Interviewer: What chemical problem does this site pose?

Designer: The target, an anti-sigma factor antagonist from Streptomyces, mixes greasy side chains with serines, an asparagine and charged groups. A binder has to cover the greasy parts without stranding polar atoms away from water. Every structure and binding effect here is predicted by computation, not measured.

Interviewer: The target sequence is: MSEREPNLDVDVEIRDARTAVLSVAGELDMDTAGRLADHLAEQLGEGRHHLVLDLSALGFMDSSGLNVLIRSVHRAREAGGDLYLAAPNPAVRRILEITGVTTTLPPHDHLAQALAAAGGGR

The starting design, a 67-residue minibinder, is: SIEEDEDIYDTEKWIIEENAPEDSEEGRKLYEMLDELEEKIENGASRKEIRELMNEIFSALIEYLAQ

How do they meet?

Designer: The binder's first and third helices lie against the target. Each variant is compared with the reference, the best design so far. Replacements are always in the binder.

Interviewer: Judge the p.Glu4Phe variant: does predicted binding drop?

Designer: No, it holds about steady. Glu4, in the first helix, has no lasting contact, and the new ring only grazes the target's Met30 and Ala33, probably burying too little to matter. The starting design remains the reference.

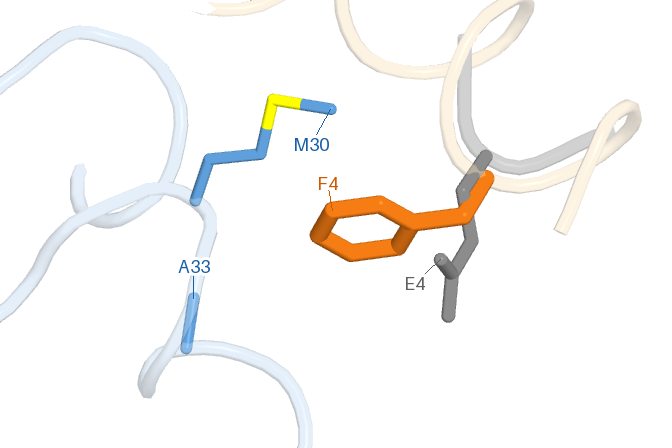
The p.Glu4Phe replacement beside target Met30 and Ala33, with the old side chain gray, the new one orange and target residues blue. Dashes in these pictures mark polar contacts in a single prediction; only those that persist from model to model count as bonds in the text.

Interviewer: I wonder whether p.Glu18Arg is predicted to weaken binding.

Designer: It is predicted to strengthen it, and Arg18 is carried forward. Neither side chain at this first-helix position holds on to the target, so contacts don't explain the gain. Reversing a charge might ease repulsion within this acidic binder.

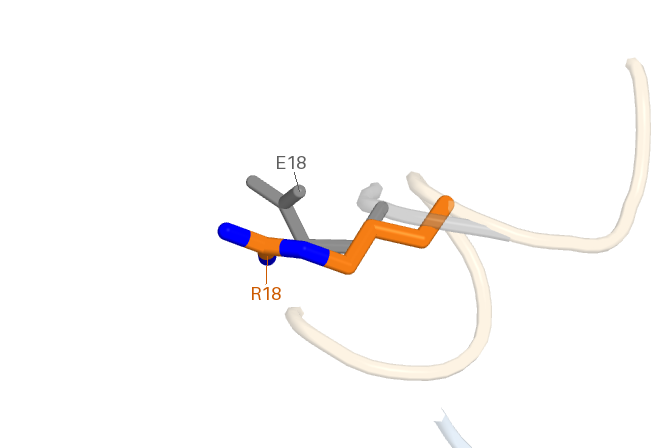
The p.Glu18Arg replacement, with no target residue near enough to draw.

Interviewer: Does p.Asp7Ser+p.Asn19Gln make a weaker binder in the model?

Designer: No, a far stronger one, and it becomes the reference. In the first helix, Asp7 gives up a salt bridge with target Arg71, and Ser7 hydrogen-bonds to target Asn67. Asn19 only brushes target Ile98 and Thr99, whereas the longer Gln19 rests against Thr99. Either change could be responsible.

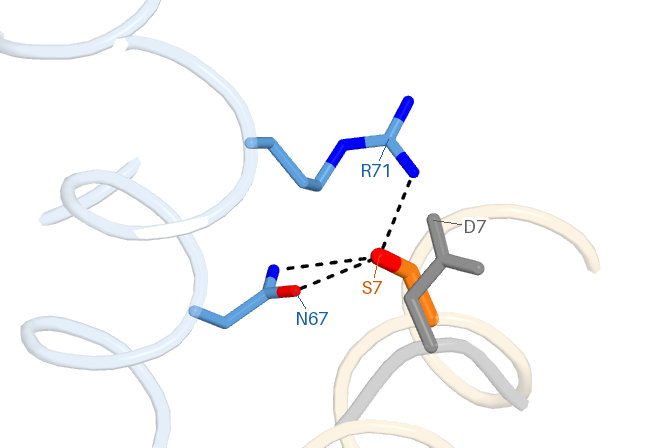
The p.Asp7Ser replacement with target Asn67 and Arg71.

Interviewer: Is p.Phe58Leu+p.Ile62Val+p.Leu65Val expected to keep, gain or lose binding?

Designer: Likely to lose a great deal, and no reliable bound arrangement emerges. In the reference's third helix, Phe58 lies against target Asp62, Ser63 and Leu66, while Ile62 and Leu65 cover target Ile98. Shrinking all three plausibly hollows out that face.

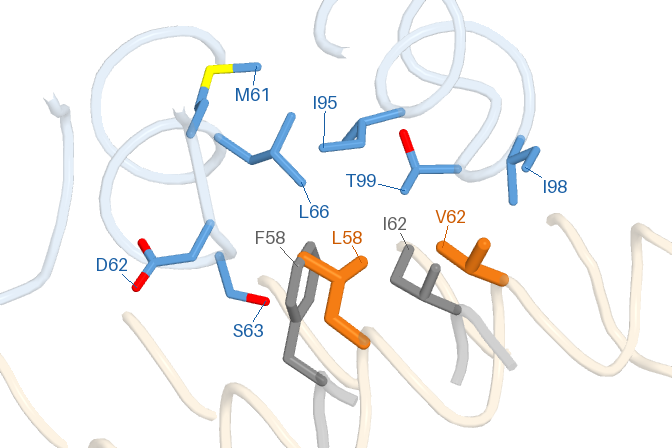
The p.Phe58Leu and p.Ile62Val replacements with target Met61, Asp62, Ser63, Leu66, Ile95, Ile98 and Thr99.

Interviewer: Does p.Lys48Arg+p.Phe58Trp+p.Ala66Ser hurt predicted binding?

Designer: No, it is essentially unchanged, so the reference stays. Trp58 keeps the phenylalanine's partners and also reaches target Ile95 and Thr99, suggesting room for a larger ring. Along the same helix, position 48 still makes no stable contact, and Ser66 skims target Arg94, as alanine does, plus Ile98.

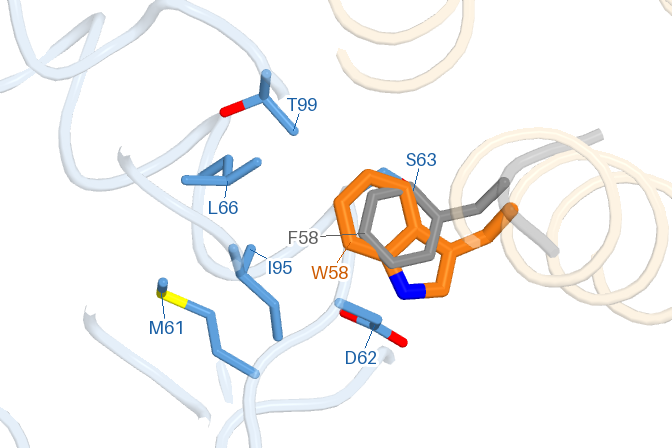
The p.Phe58Trp replacement with target Met61, Asp62, Ser63, Leu66, Ile95 and Thr99.

Interviewer: Judge p.Arg51Lys: does computed binding drop?

Designer: Yes, it drops, and Arg51 stays. Both third-helix side chains lean on target Met30 and form a salt bridge with Asp31. Elsewhere, the binder gains hydrogen bonds from Ser7's backbone and Arg47, but its Ile62 leaves target Ile98. Arginine's broad, flat end may seat the helix better than lysine's single amine.

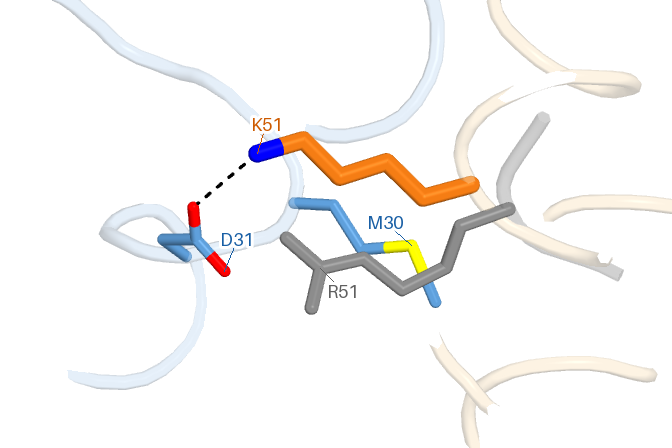
The p.Arg51Lys replacement with target Met30 and Asp31.

Interviewer: Can you tell me whether p.Ile15Ser+p.Met54Phe is modelled as a weaker binder?

Designer: Yes, much weaker, so it is set aside. Ile15 in the first helix covers target Thr99; serine instead hydrogen-bonds to target Ser63. In the third helix, Phe54 keeps methionine's contact with target Met30 and adds Asp62. The binder shifts, pulling its Ser7 off target Asn67 and its Ile8 off Ser64 and Asn67. Lost nonpolar cover, added bulk or both may displace it.

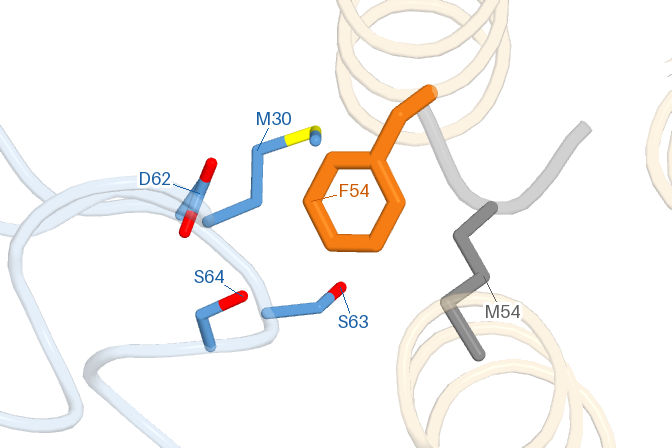
The p.Met54Phe replacement with target Met30, Asp62, Ser63 and Ser64.

Interviewer: Does p.Phe58Leu+p.Leu65Lys weaken the predicted binding?

Designer: Yes, severely, and the reference stands. Leu58 touches target Asp62 but loses Ser63 and Leu66. Lys65 still lies on target Ile98, though it brings a charge to a greasy patch. New contacts from the binder's Arg47 and Leu61 apparently don't compensate.

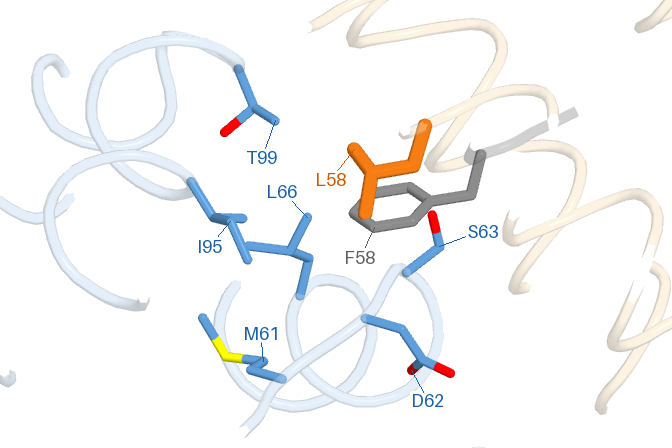
The p.Phe58Leu replacement with target Met61, Asp62, Ser63, Leu66, Ile95 and Thr99.

Interviewer: Should we expect p.Ile8Val+p.Gln19Lys to keep, gain or lose binding?

Designer: It is likely to lose binding and isn't adopted. Ile8, in the first helix, spans target Ser63, Ser64 and Asn67; the shorter valine misses Ser64. Lys19 stays against target Thr99 but trades a neutral amide for a charge. This pair cannot show which change costs more.

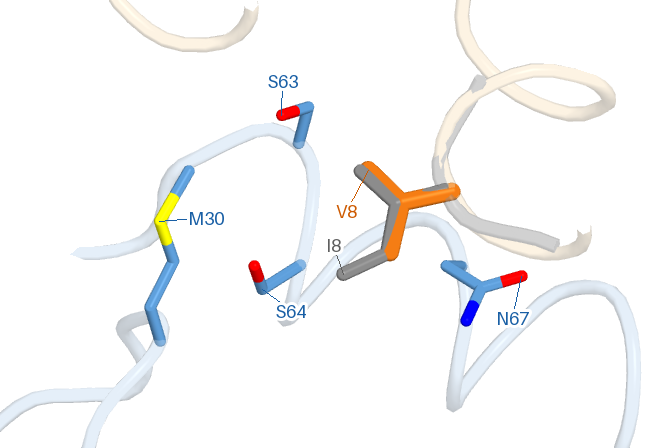
The p.Ile8Val replacement with target Met30, Ser63, Ser64 and Asn67.

Interviewer: Does p.Glu12Lys+p.Ile62Leu+p.Leu65Gln hurt binding in the prediction?

Designer: Yes, badly, and the binder cannot be placed with confidence, so I can only reason from the reference, which stays. There, Glu12 in the first helix hydrogen-bonds to target Ser63, and lysine cannot accept such a bond. The other replacements reshape the cover over target Ile98 and make it more polar.

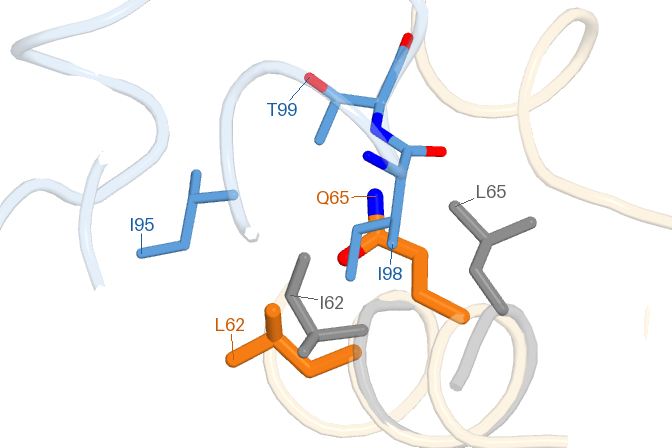
The p.Ile62Leu and p.Leu65Gln replacements, laid onto the reference's pose, with target Ile95, Ile98 and Thr99.

Interviewer: Judge p.Phe58Leu+p.Ala66Gly: does modelled binding drop?

Designer: Yes, steeply, with no trustworthy complex, and it is discarded. Ala66 only grazes target Arg94, so losing the ring against target Asp62, Ser63 and Leu66 seems the likelier cause. All three Leu58 variants so far fare badly, but each has other replacements, and glycine can fray a helix end.

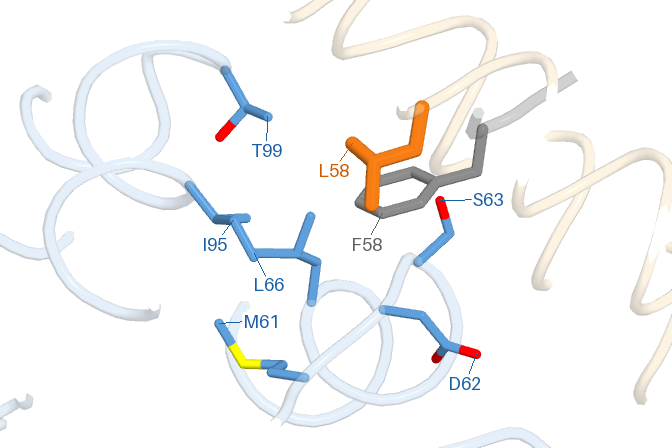
The p.Phe58Leu replacement among target Met61, Asp62, Ser63, Leu66, Ile95 and Thr99.

Interviewer: I wonder whether p.Glu12Gln+p.Phe58Tyr comes out weaker in the prediction.

Designer: Yes, far weaker, so the reference is unchanged. Gln12 keeps its contact and hydrogen bond with target Ser63, but lacks the charge. Tyr58 hydrogen-bonds to the backbone of target Met61 and loses Leu66. Burying its hydroxyl may cost more than the bond returns, though the missing charge could also matter.

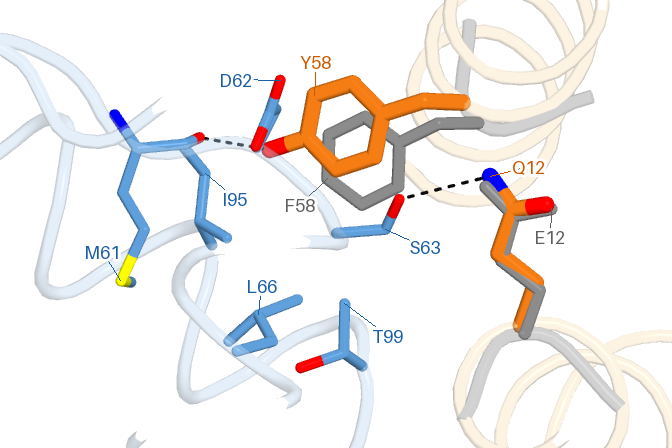
The p.Phe58Tyr and p.Glu12Gln replacements with target Met61, Asp62, Ser63, Leu66, Ile95 and Thr99.

Interviewer: Does p.Met54Ile+p.Ala66Ser give a weaker predicted binder?

Designer: No, a stronger one, which becomes the reference. Ile54 takes over methionine's contact with target Met30, and the binder's Ile8 now joins it there. Ser66 turns a faint touch on target Arg94 into a hydrogen bond. The less flexible isoleucine may fit Met30 well, but neither replacement is tested alone.

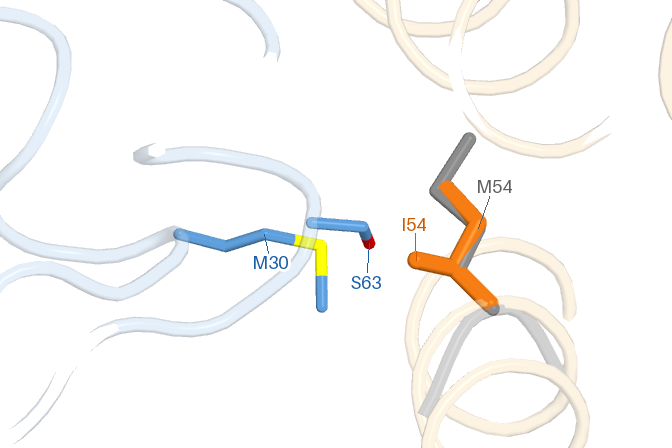
The p.Met54Ile replacement with target Met30 and Ser63.

Interviewer: Is p.Arg51Lys+p.Phe58His expected to keep, gain or lose binding?

Designer: Likely to lose heavily, so neither is kept. Lys51 retains target Met30 and Asp31, but is already predicted to be unfavorable alone. His58 hydrogen-bonds to the side chain and backbone of target Ser63 while losing Leu66. As with tyrosine, polar bonds seem a poor substitute for a nonpolar ring here.

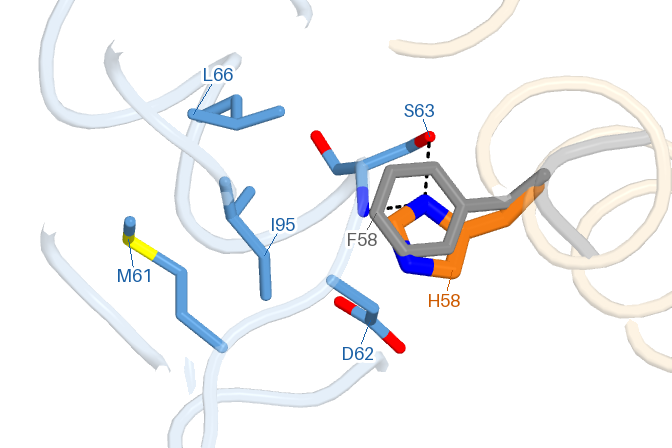
The p.Phe58His replacement with target Met61, Asp62, Ser63, Leu66 and Ile95.

Interviewer: Does p.Glu4Phe+p.Ile8Val+p.Ala20Val hurt computed binding?

Designer: No, it helps, and all three are carried forward. Phe4 now settles against target Ala33, Ser64 and Val68, while Val8 keeps all of isoleucine's partners. Position 20, in a loop, stays off the target. The binder's Leu65 gains target Thr99, although its Phe58 loses Leu66 and its Gln19 loses a bond to Ile98's backbone. Neither Phe4 nor Val8 brings a gain in its earlier variant, so their value may depend on their surroundings.

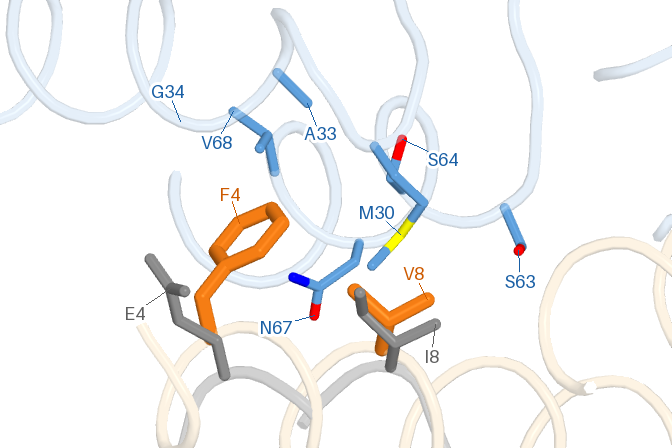
The p.Ile8Val and p.Glu4Phe replacements with target Met30, Ala33, Gly34, Ser63, Ser64, Asn67 and Val68.

Interviewer: Judge p.Trp14Ala: does predicted binding drop?

Designer: No, it holds roughly steady, and the reference stays. Trp14 in the first helix lies on target Ile70, and alanine gives that up. The binder's Gln19 switches from resting on target Thr99 to bonding with the backbones of Ile98 and Thr99. Either that compensates or the big ring contributes little.

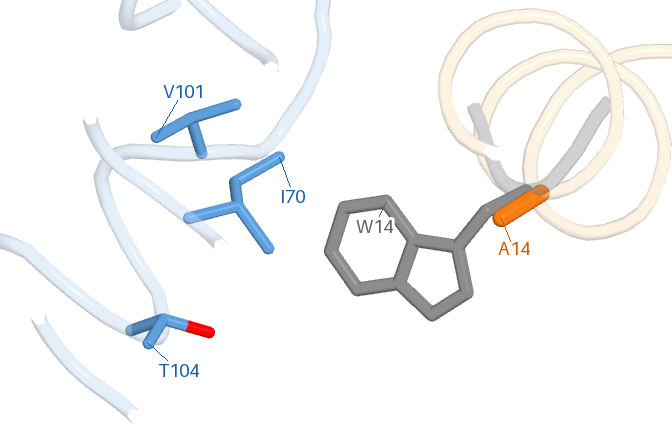
The p.Trp14Ala replacement with target Ile70, Val101 and Thr104.

Interviewer: Can you say whether p.Phe4Gln+p.Trp14Met is predicted to be weaker?

Designer: Not weaker, just about equivalent, so the reference holds. Gln4 loses the ring's contacts with target Ala33, Ser64 and Val68, and Met14 hardly reaches target Ile70. The binder's Ser7 and Gln19 gain hydrogen bonds that may offset this. Neither ring looks essential, which cautions against crediting Phe4 for the earlier gain.

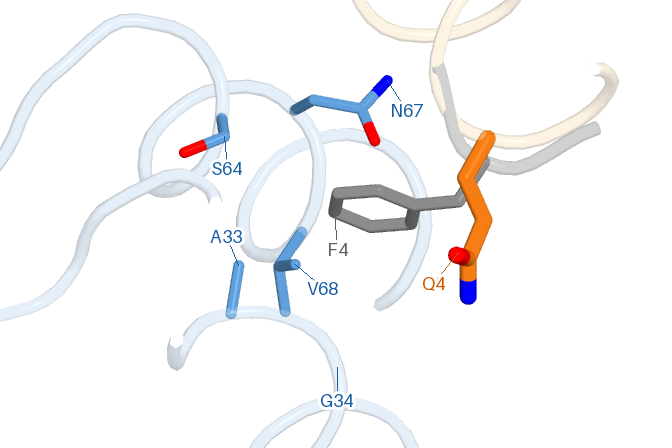
The p.Phe4Gln replacement with target Ala33, Gly34, Ser64, Asn67 and Val68.

Interviewer: Does p.Ser7His+p.Glu12Asp make a weaker binder in the model?

Designer: Yes, much weaker, and it isn't adopted. His7 hydrogen-bonds to target Arg71 instead of Asn67. The shorter Asp12 still bonds to target Ser63 but no longer nestles against it. The binder's Val8 and Arg51 also lose contacts with target Met30. Extra bulk at 7 or reduced reach at 12 could unsettle the fit.

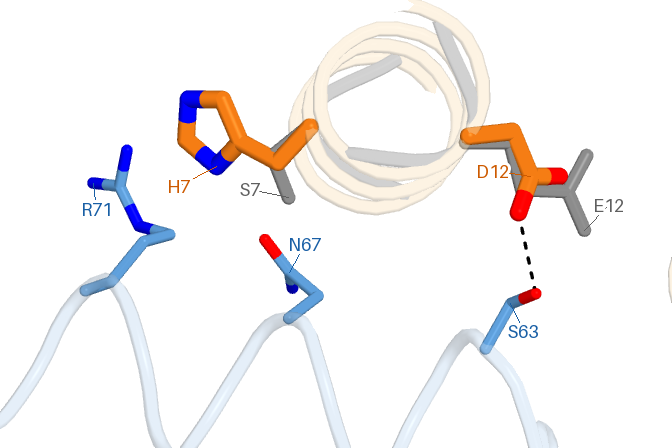
The p.Ser7His and p.Glu12Asp replacements with target Ser63, Asn67 and Arg71.

Interviewer: Which design is best overall?

Designer: The one carrying p.Glu4Phe+p.Asp7Ser+p.Ile8Val+p.Glu18Arg+p.Asn19Gln+p.Ala20Val+p.Met54Ile+p.Ala66Ser. It is predicted to bind far better than the start, with a confidently modelled interface.

Its sequence is: SIEFDESVYDTEKWIIERQVPEDSEEGRKLYEMLDELEEKIENGASRKEIRELINEIFSALIEYLSQ

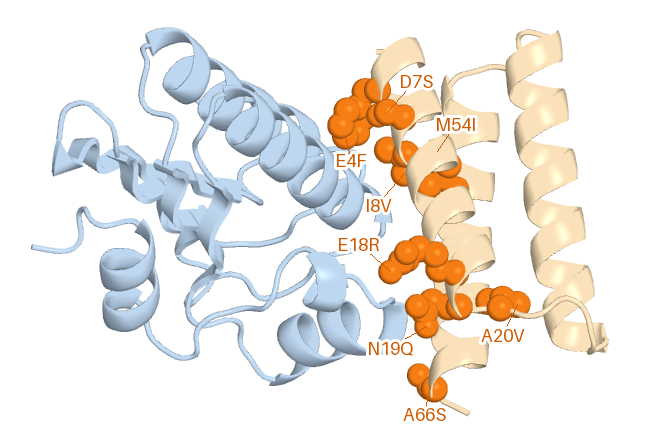
The whole final complex, with the target pale blue, the binder pale orange and side chains that differ from the start as orange spheres.

Interviewer: What does this target want from a binder?

Designer: On the third helix, the predictions favor a large, mainly nonpolar ring at 58 beside target Ser63: phenylalanine, or possibly tryptophan. They favor Ile62 and Leu65 over target Ile98, Ile54 against target Met30, and arginine rather than lysine at 51, facing target Asp31.

On the first helix, they favor a small hydrogen-bonding Ser7 at target Asn67, a branched nonpolar residue at 8, Glu12 at target Ser63, and Ile15 and Gln19 against target Thr99. Arg18 helps without a lasting contact, while positions 4 and 14 are tolerant.

They argue against leucine, tyrosine or histidine at 58, smaller or polar residues over target Ile98, and changing Glu12's charge or length. Most of that evidence comes from combined replacements, so individual blame is uncertain. Above all, they caution against trading a close nonpolar fit for an extra hydrogen bond.